# Nanobody substitutions at an interface with 50S ribosomal protein L6

Target, 50S ribosomal protein L6: MVENLVTGVTQGFKKELDITGVGYRANMQGNTLRLALGYSHDVSYEQPAGIKITTPSARNDVIVIEGNDAQQVGQVAAEIREFRGPEPYKGKGVRYRGEFIFRKEGKKK

Starting nanobody, numbered sequentially along the chain: QVQLQESGGGLVQPGGSLRLSCAASGTDFSTSMVGWYRQAPGKERELVASISSYGNKAYAESVEGRFTISRDNVKNTLYLQMNSLKPEDTAMYYCRDSNTDSWGQGTQVTVSS

Structure prediction before any mutation:
Amino acid sequence: MVENLVTGVTQGFKKELDITGVGYRANMQGNTLRLALGYSHDVSYEQPAGIKITTPSARNDVIVIEGNDAQQVGQVAAEIREFRGPEPYKGKGVRYRGEFIFRKEGKKK
Amino acid sequence: QVQLQESGGGLVQPGGSLRLSCAASGTDFSTSMVGWYRQAPGKERELVASISSYGNKAYAESVEGRFTISRDNVKNTLYLQMNSLKPEDTAMYYCRDSNTDSWGQGTQVTVSS
Repeated sequence: MVENLVTGVTQGFKKELDITGVGYRANMQGNTLRLALGYSHDVSYEQPAGIKITTPSARNDVIVIEGNDAQQVGQVAAEIREFRGPEPYKGKGVRYRGEFIFRKEGKKK
Repeated sequence: QVQLQESGGGLVQPGGSLRLSCAASGTDFSTSMVGWYRQAPGKERELVASISSYGNKAYAESVEGRFTISRDNVKNTLYLQMNSLKPEDTAMYYCRDSNTDSWGQGTQVTVSS
């Protein structure tokens, strides 16, 4: 109760990503985020300065990005999502937590 | 509007090197996430390397340590230095600007013994 003012001064920014797809996963290996996203090879992303990336889920299907610069945190989340964004026809990919994905019936551009 | 032009592909022996370039107009690479993708026949297009506006880099595991992505913001040009090339690197290589969802027409890299 008496310590709440210190916590308020040091709050950071956070984005969370969810991974959907059989065999899709991500985990930290030292300072490198390694993503299996259904390509023939995993993707390696070096954790940027000022950013802390963690993979807290036992299933390796969640990525948490934290930092003190909200623009940088959002940019890093967007960069990682771009490696394989959610596919409207298949639904697999990396999405922001809580992101609604409209699924198409497979007959569209 | 946005135009991306790749160059630097060609035929090279295993173990050789190539440097790909992607010159851009209508977009500013210094504020964009840009990268190289490749597509071999019968395979989907997949990420090779990317560099963000903050300078953050990603690589396909299979090219890490052999390929280096870089950007010249003055020339608005993206590069991929490819060393220790293998036959498995044979593909059409595309430049992409993710901020504008723009692609170049590609440059062919063929590594044959």

All structures and binding outcomes here are computational predictions, and none has been measured.

## R96Y

R96Y, in the binder's CDR3, makes predicted binding much weaker than that of the starting design, which remains the current lead. The arginine forms a salt bridge with target E82. Tyrosine gives this up and rests against target P86, as does binder W103. The new nonpolar contacts appear to be a poor exchange for the charge pair.

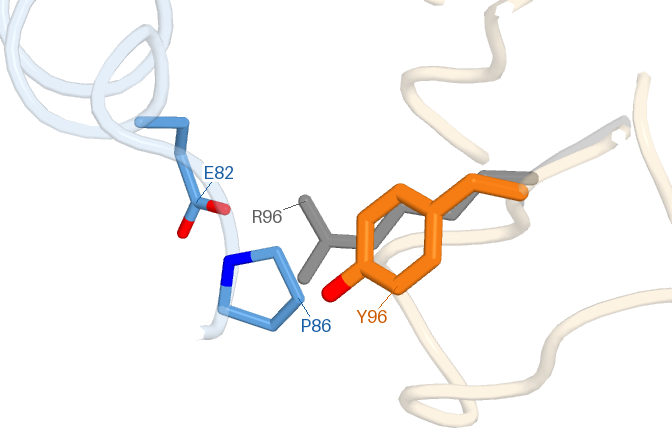
R96Y beside target E82 and P86, with the old side chain in gray, the new one in orange and target residues in blue. Here and below, any dashes link polar atoms that lie close in one sampled model; some don't hold up in repeat predictions, and the text doesn't count them.

## S98R

S98R, also in CDR3, is predicted to impair binding. Serine lies against target E82, and arginine keeps that contact while adding a salt bridge, so the contacts alone do not explain the loss. With binder R96 already paired to E82, a second long cation may gain too little to repay its desolvation and lost mobility.

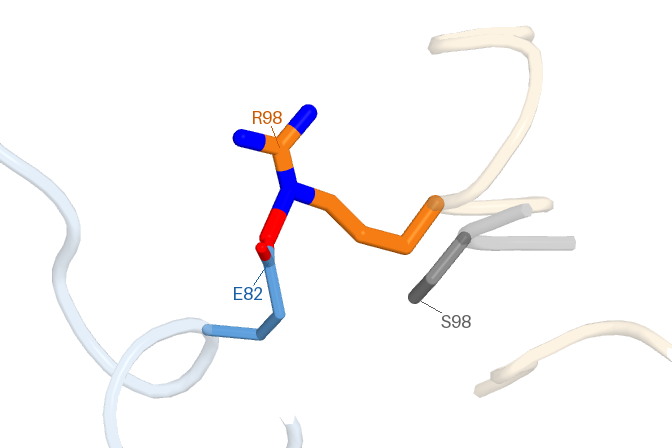
S98R with target E82.

## K57Q

With K57Q in CDR2, predicted binding is much weaker. Both side chains only graze target S44, Y45 and E46. Elsewhere, binder N56 loses its hydrogen bond to target E79, while binder Y37 and Y54 gain bonds to the backbone of target E82 and Q72, respectively. The cost may come from the lost bond or from removing a positive charge near an acidic surface.

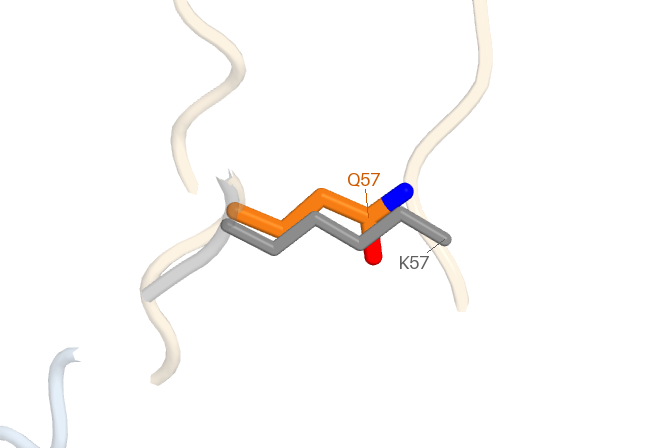
K57Q, with no target residue near enough to be drawn.

## N56T

The CDR2 substitution N56T weakens predicted binding. Asparagine sits against target Y45 and P48 and hydrogen-bonds to E79. Threonine keeps the first two contacts and adds target E46, but loses the hydrogen bond. Binder K57 gains a backbone bond with target E46, and binder M33 loses contact with target E82. The bond to E79 may be worth more than its replacements.

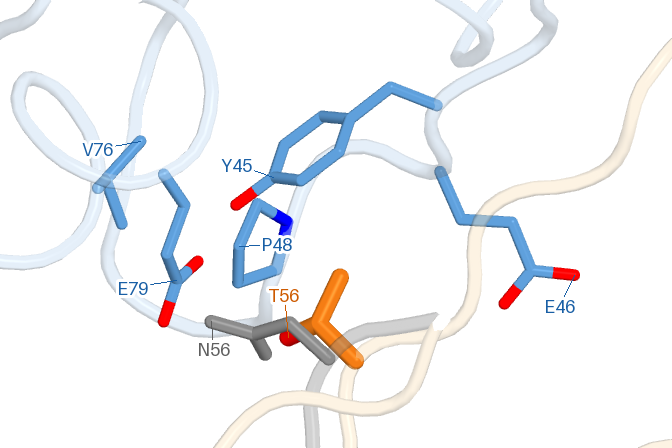
N56T among target Y45, E46, P48, V76 and E79.

## Y54F

Predicted binding is much weaker when Y54F removes a hydroxyl from CDR2. Either ring lies against Q72 and Q75 on the target's helix, so the contacts leave the loss unexplained. A plausible inference is that this glutamine-rich patch suits a ring with a polar tip.

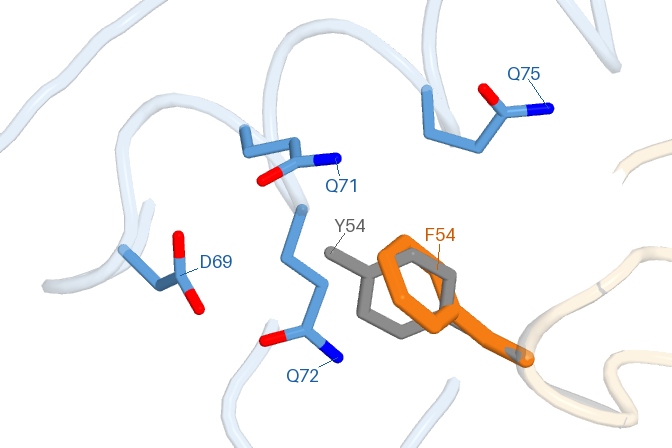
Y54F near target D69, Q71, Q72 and Q75.

## S50N

S50N, in CDR2, is predicted to impair binding severely. Like serine, asparagine only brushes target F83, but binder M33 now loses its contact with that ring. A larger, polar amide may disturb the fit around this hydrophobic residue.

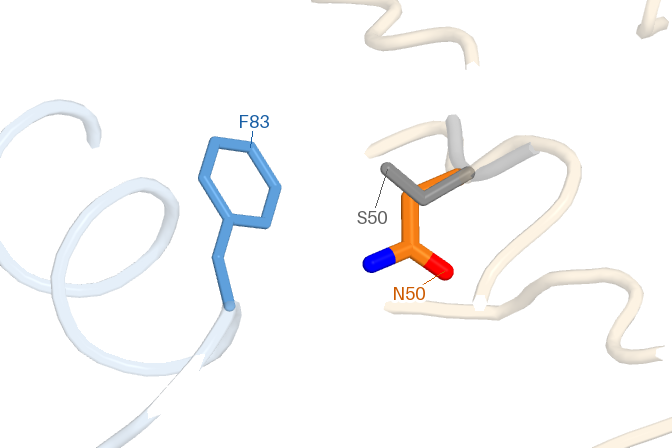
S50N with target F83.

## S52T

The S52T variant has much weaker predicted binding than the current lead. This CDR2 serine touches target E79 and hydrogen-bonds to it. Threonine keeps the contact without the bond, and binder N56 also loses its bond to E79. Binder S53 gains a hydrogen bond to target Q75 and, through its backbone, another to E79. The added methyl seems to upset a precise arrangement of donors that these bonds cannot replace.

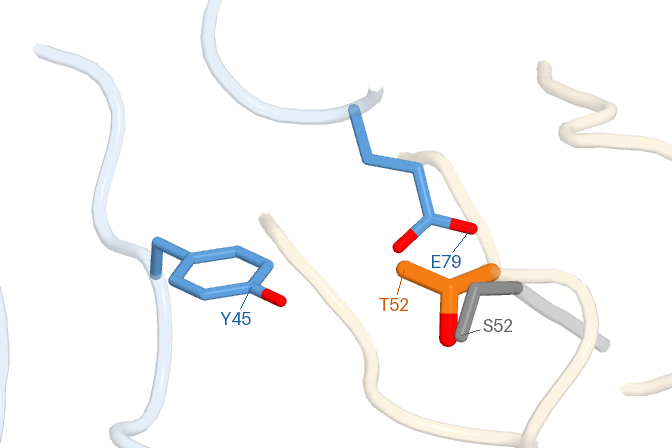
S52T beside target Y45 and E79.

## K57D

K57D reverses a charge in CDR2 and greatly weakens predicted binding. Lysine skims target S44, Y45 and E46, whereas the aspartate variant cannot be placed reliably on the target. Together with K57Q, this suggests that the positive charge helps even without a salt bridge, perhaps through longer-range attraction.

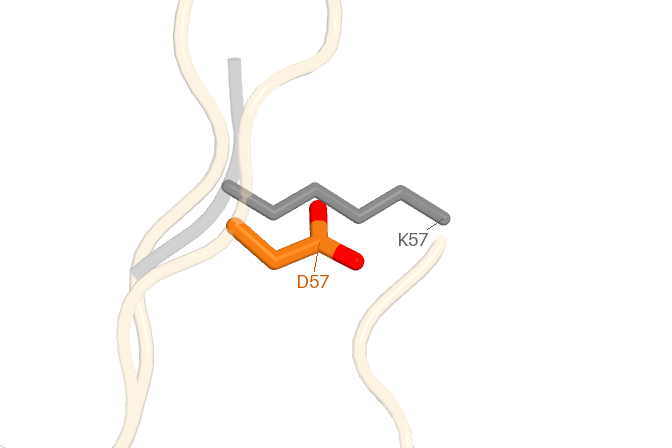
K57D, with no target residue close enough to show.

## Y54W

Enlarging the CDR2 ring with Y54W makes predicted binding weaker. Tryptophan meets target Q72 and Q75 just as tyrosine does, leaving no clear cause in the contacts. It costs less than phenylalanine, possibly because the indole retains a polar group.

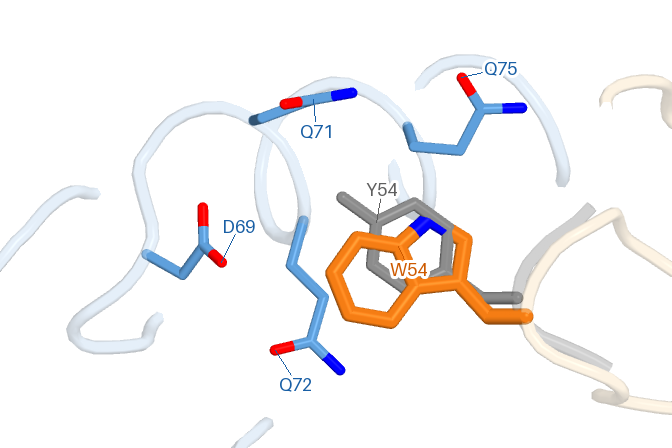
Y54W near target D69, Q71, Q72 and Q75.

## N56E

N56E is predicted to impair binding greatly. No dependable model of the complex emerges, so the new contacts are unknown. The CDR2 asparagine can donate a hydrogen bond to target E79, while glutamate would bring a longer side chain and a repelling charge to the same place.

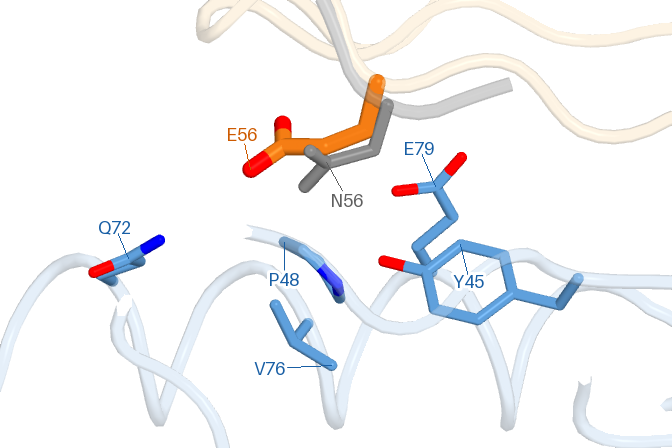
N56E with target Y45, P48, Q72, V76 and E79.

## S53Y

Predicted binding falls sharply with S53Y in CDR2. Serine makes only glancing contact with target Q75, and tyrosine does little more, grazing Q75 and E79. The ring finds no substantial partner, although that alone does not account for so large a loss.

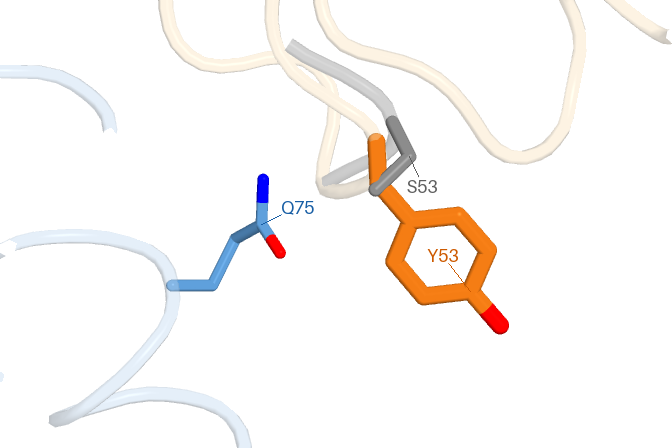
S53Y beside target Q75.

## N56D

N56D gives much weaker predicted binding, and the starting design is still the current lead. As with N56E, the complex cannot be modelled with confidence. Aspartate is nearly the same size as asparagine, which points to chemistry as the cause: a carboxylate replaces the donor facing target E79.

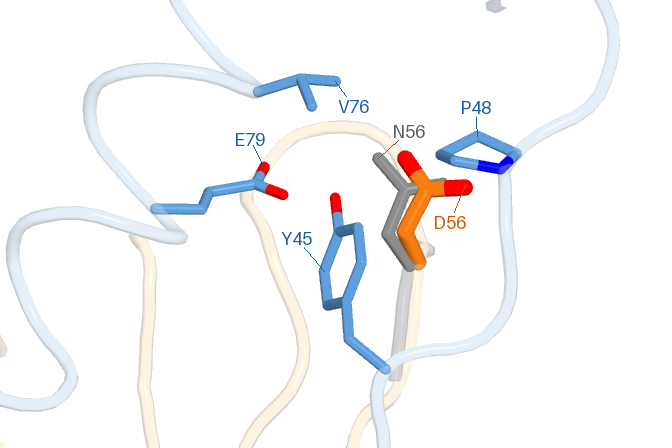
N56D laid onto the earlier design's pose, with target Y45, P48, V76 and E79.

## M33I

M33I, in CDR1, is predicted to improve binding, and this variant becomes the current lead. Methionine contacts E79, E82 and F83 on the target's helix. Isoleucine keeps both glutamates and exchanges F83 for A78. Binder L47 also gains contact with target Y39, and binder N56 fits more closely against target E79. The shorter, less flexible side chain may let the surrounding surface settle against the target.

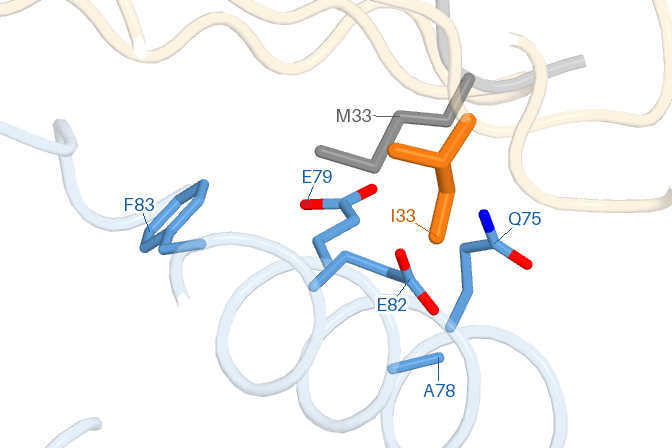
M33I among target Q75, A78, E79, E82 and F83.

## Y54F on the M33I background

Adding Y54F to the current lead weakens predicted binding. Phenylalanine retains the contacts with target Q72 and Q75 and also reaches Q71. Tyrosine is thus favored on both backgrounds, which suggests that extra ring contact cannot stand in for its hydroxyl.

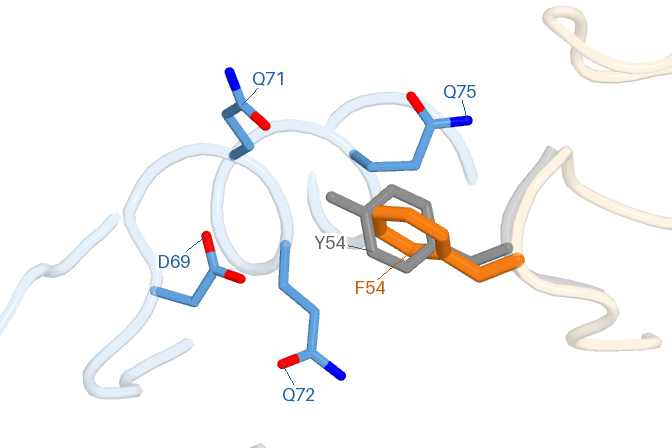
Y54F with target D69, Q71, Q72 and Q75.

## S50V on the M33I background

With S50V, predicted binding is weaker than that of the current lead. Valine sits firmly against target F83, which serine scarcely reaches. That hydrophobic contact looks favorable and does not explain the result. The lost hydroxyl may have a role of its own, perhaps in supporting CDR2.

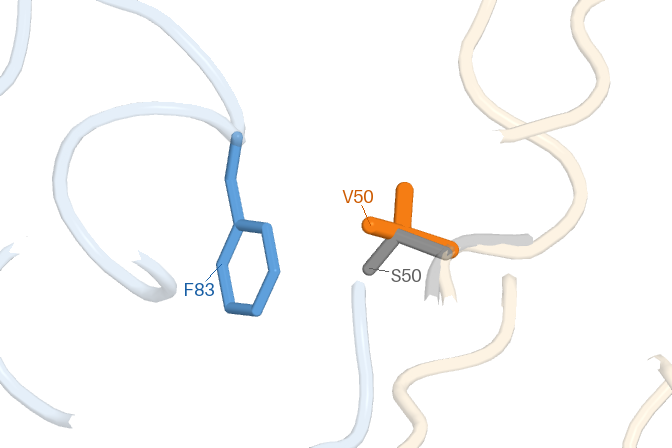
S50V beside target F83.

## R96E on the M33I background

R96E is predicted to impair binding severely. The CDR3 salt bridge to target E82 gives way to two neighboring negative charges, and binder I33 loses its contact with E82. Repulsion probably contributes, but the large loss with neutral tyrosine suggests that the salt bridge itself matters.

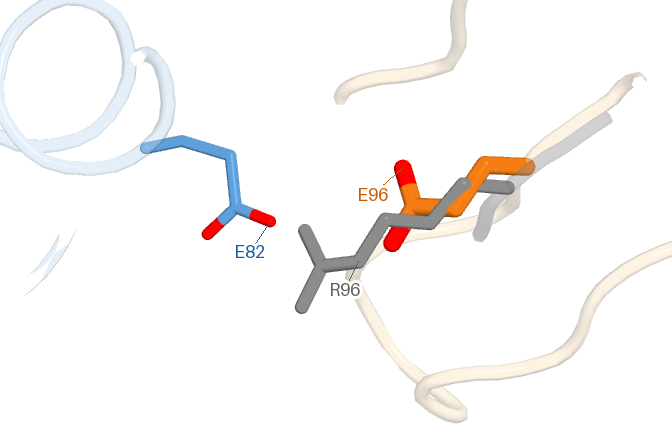
R96E with target E82.

## S53G on the M33I background

S53G leaves predicted binding essentially unchanged and is not carried forward. Serine's light touch on target Q75 disappears, and glycine makes no lasting contact. Taken with S53Y, this suggests that the position needs little from its side chain but has limited tolerance for bulk.

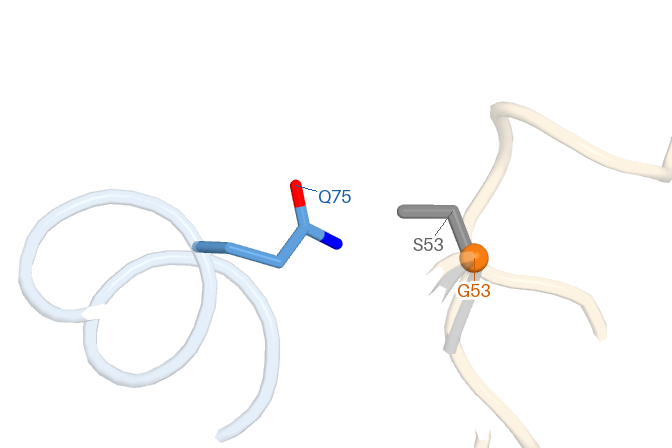
S53G near target Q75.

## S50T on the M33I background

S50T makes predicted binding stronger and joins M33I in the current lead. Threonine, like serine, only skirts target F83, so the contacts do not reveal the source of the gain. It combines valine's branched shape with serine's hydroxyl, and may fill space while preserving a polar interaction that neither valine nor asparagine reproduces.

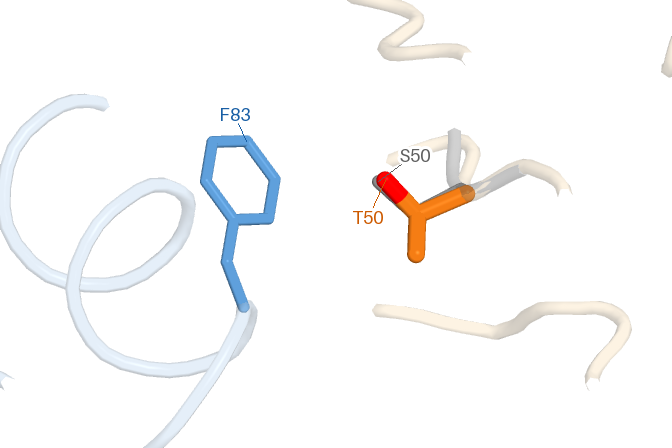
S50T beside target F83.

## M33I+S50T

The best design overall is M33I+S50T, with a confidently modelled interface and much stronger predicted binding than the starting nanobody.

Its sequence: QVQLQESGGGLVQPGGSLRLSCAASGTDFSTSIVGWYRQAPGKERELVATISSYGNKAYAESVEGRFTISRDNVKNTLYLQMNSLKPEDTAMYYCRDSNTDSWGQGTQVTVSS

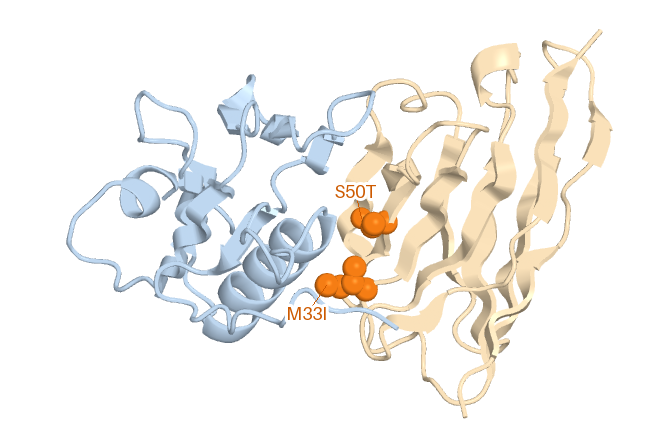
The whole complex, with the target in pale blue, the binder in pale orange and the M33I+S50T side chains as orange spheres.

## What the target wants from a binder

The predictions favor well-matched partners for the glutamates on the target's helix: binder R96 for a salt bridge to E82, and the compact donors S52 and N56 for E79. Isoleucine at binder position 33 suits this helix better than methionine. At position 54, tyrosine is preferred to the other rings tried, and in the final model it lies against target Q72 and Q75 and hydrogen-bonds to Q71.

Binder positions with little direct contact also matter. The predictions favor threonine at 50, a small residue at 53 and lysine at 57.

The rest of the modelled interface is untested by substitution. Binder E44 and E61 form salt bridges with target R84 and R34, respectively, and binder E46 hydrogen-bonds to target S40. Binder L47 and A58 cover target Y39, V43, Y45 and F83, while the backbones of binder Y59 and E61 pair with those of target S44 and D42.

The predictions disfavor acidic residues at binder positions 56, 57 and 96, loss of the positive charge at 57 or 96, and loss of the hydroxyl at 50 or 54. They also argue against threonine at 52 or 56, a large ring at 53 and arginine at 98. On this surface, an added contact is not enough by itself to improve predicted binding.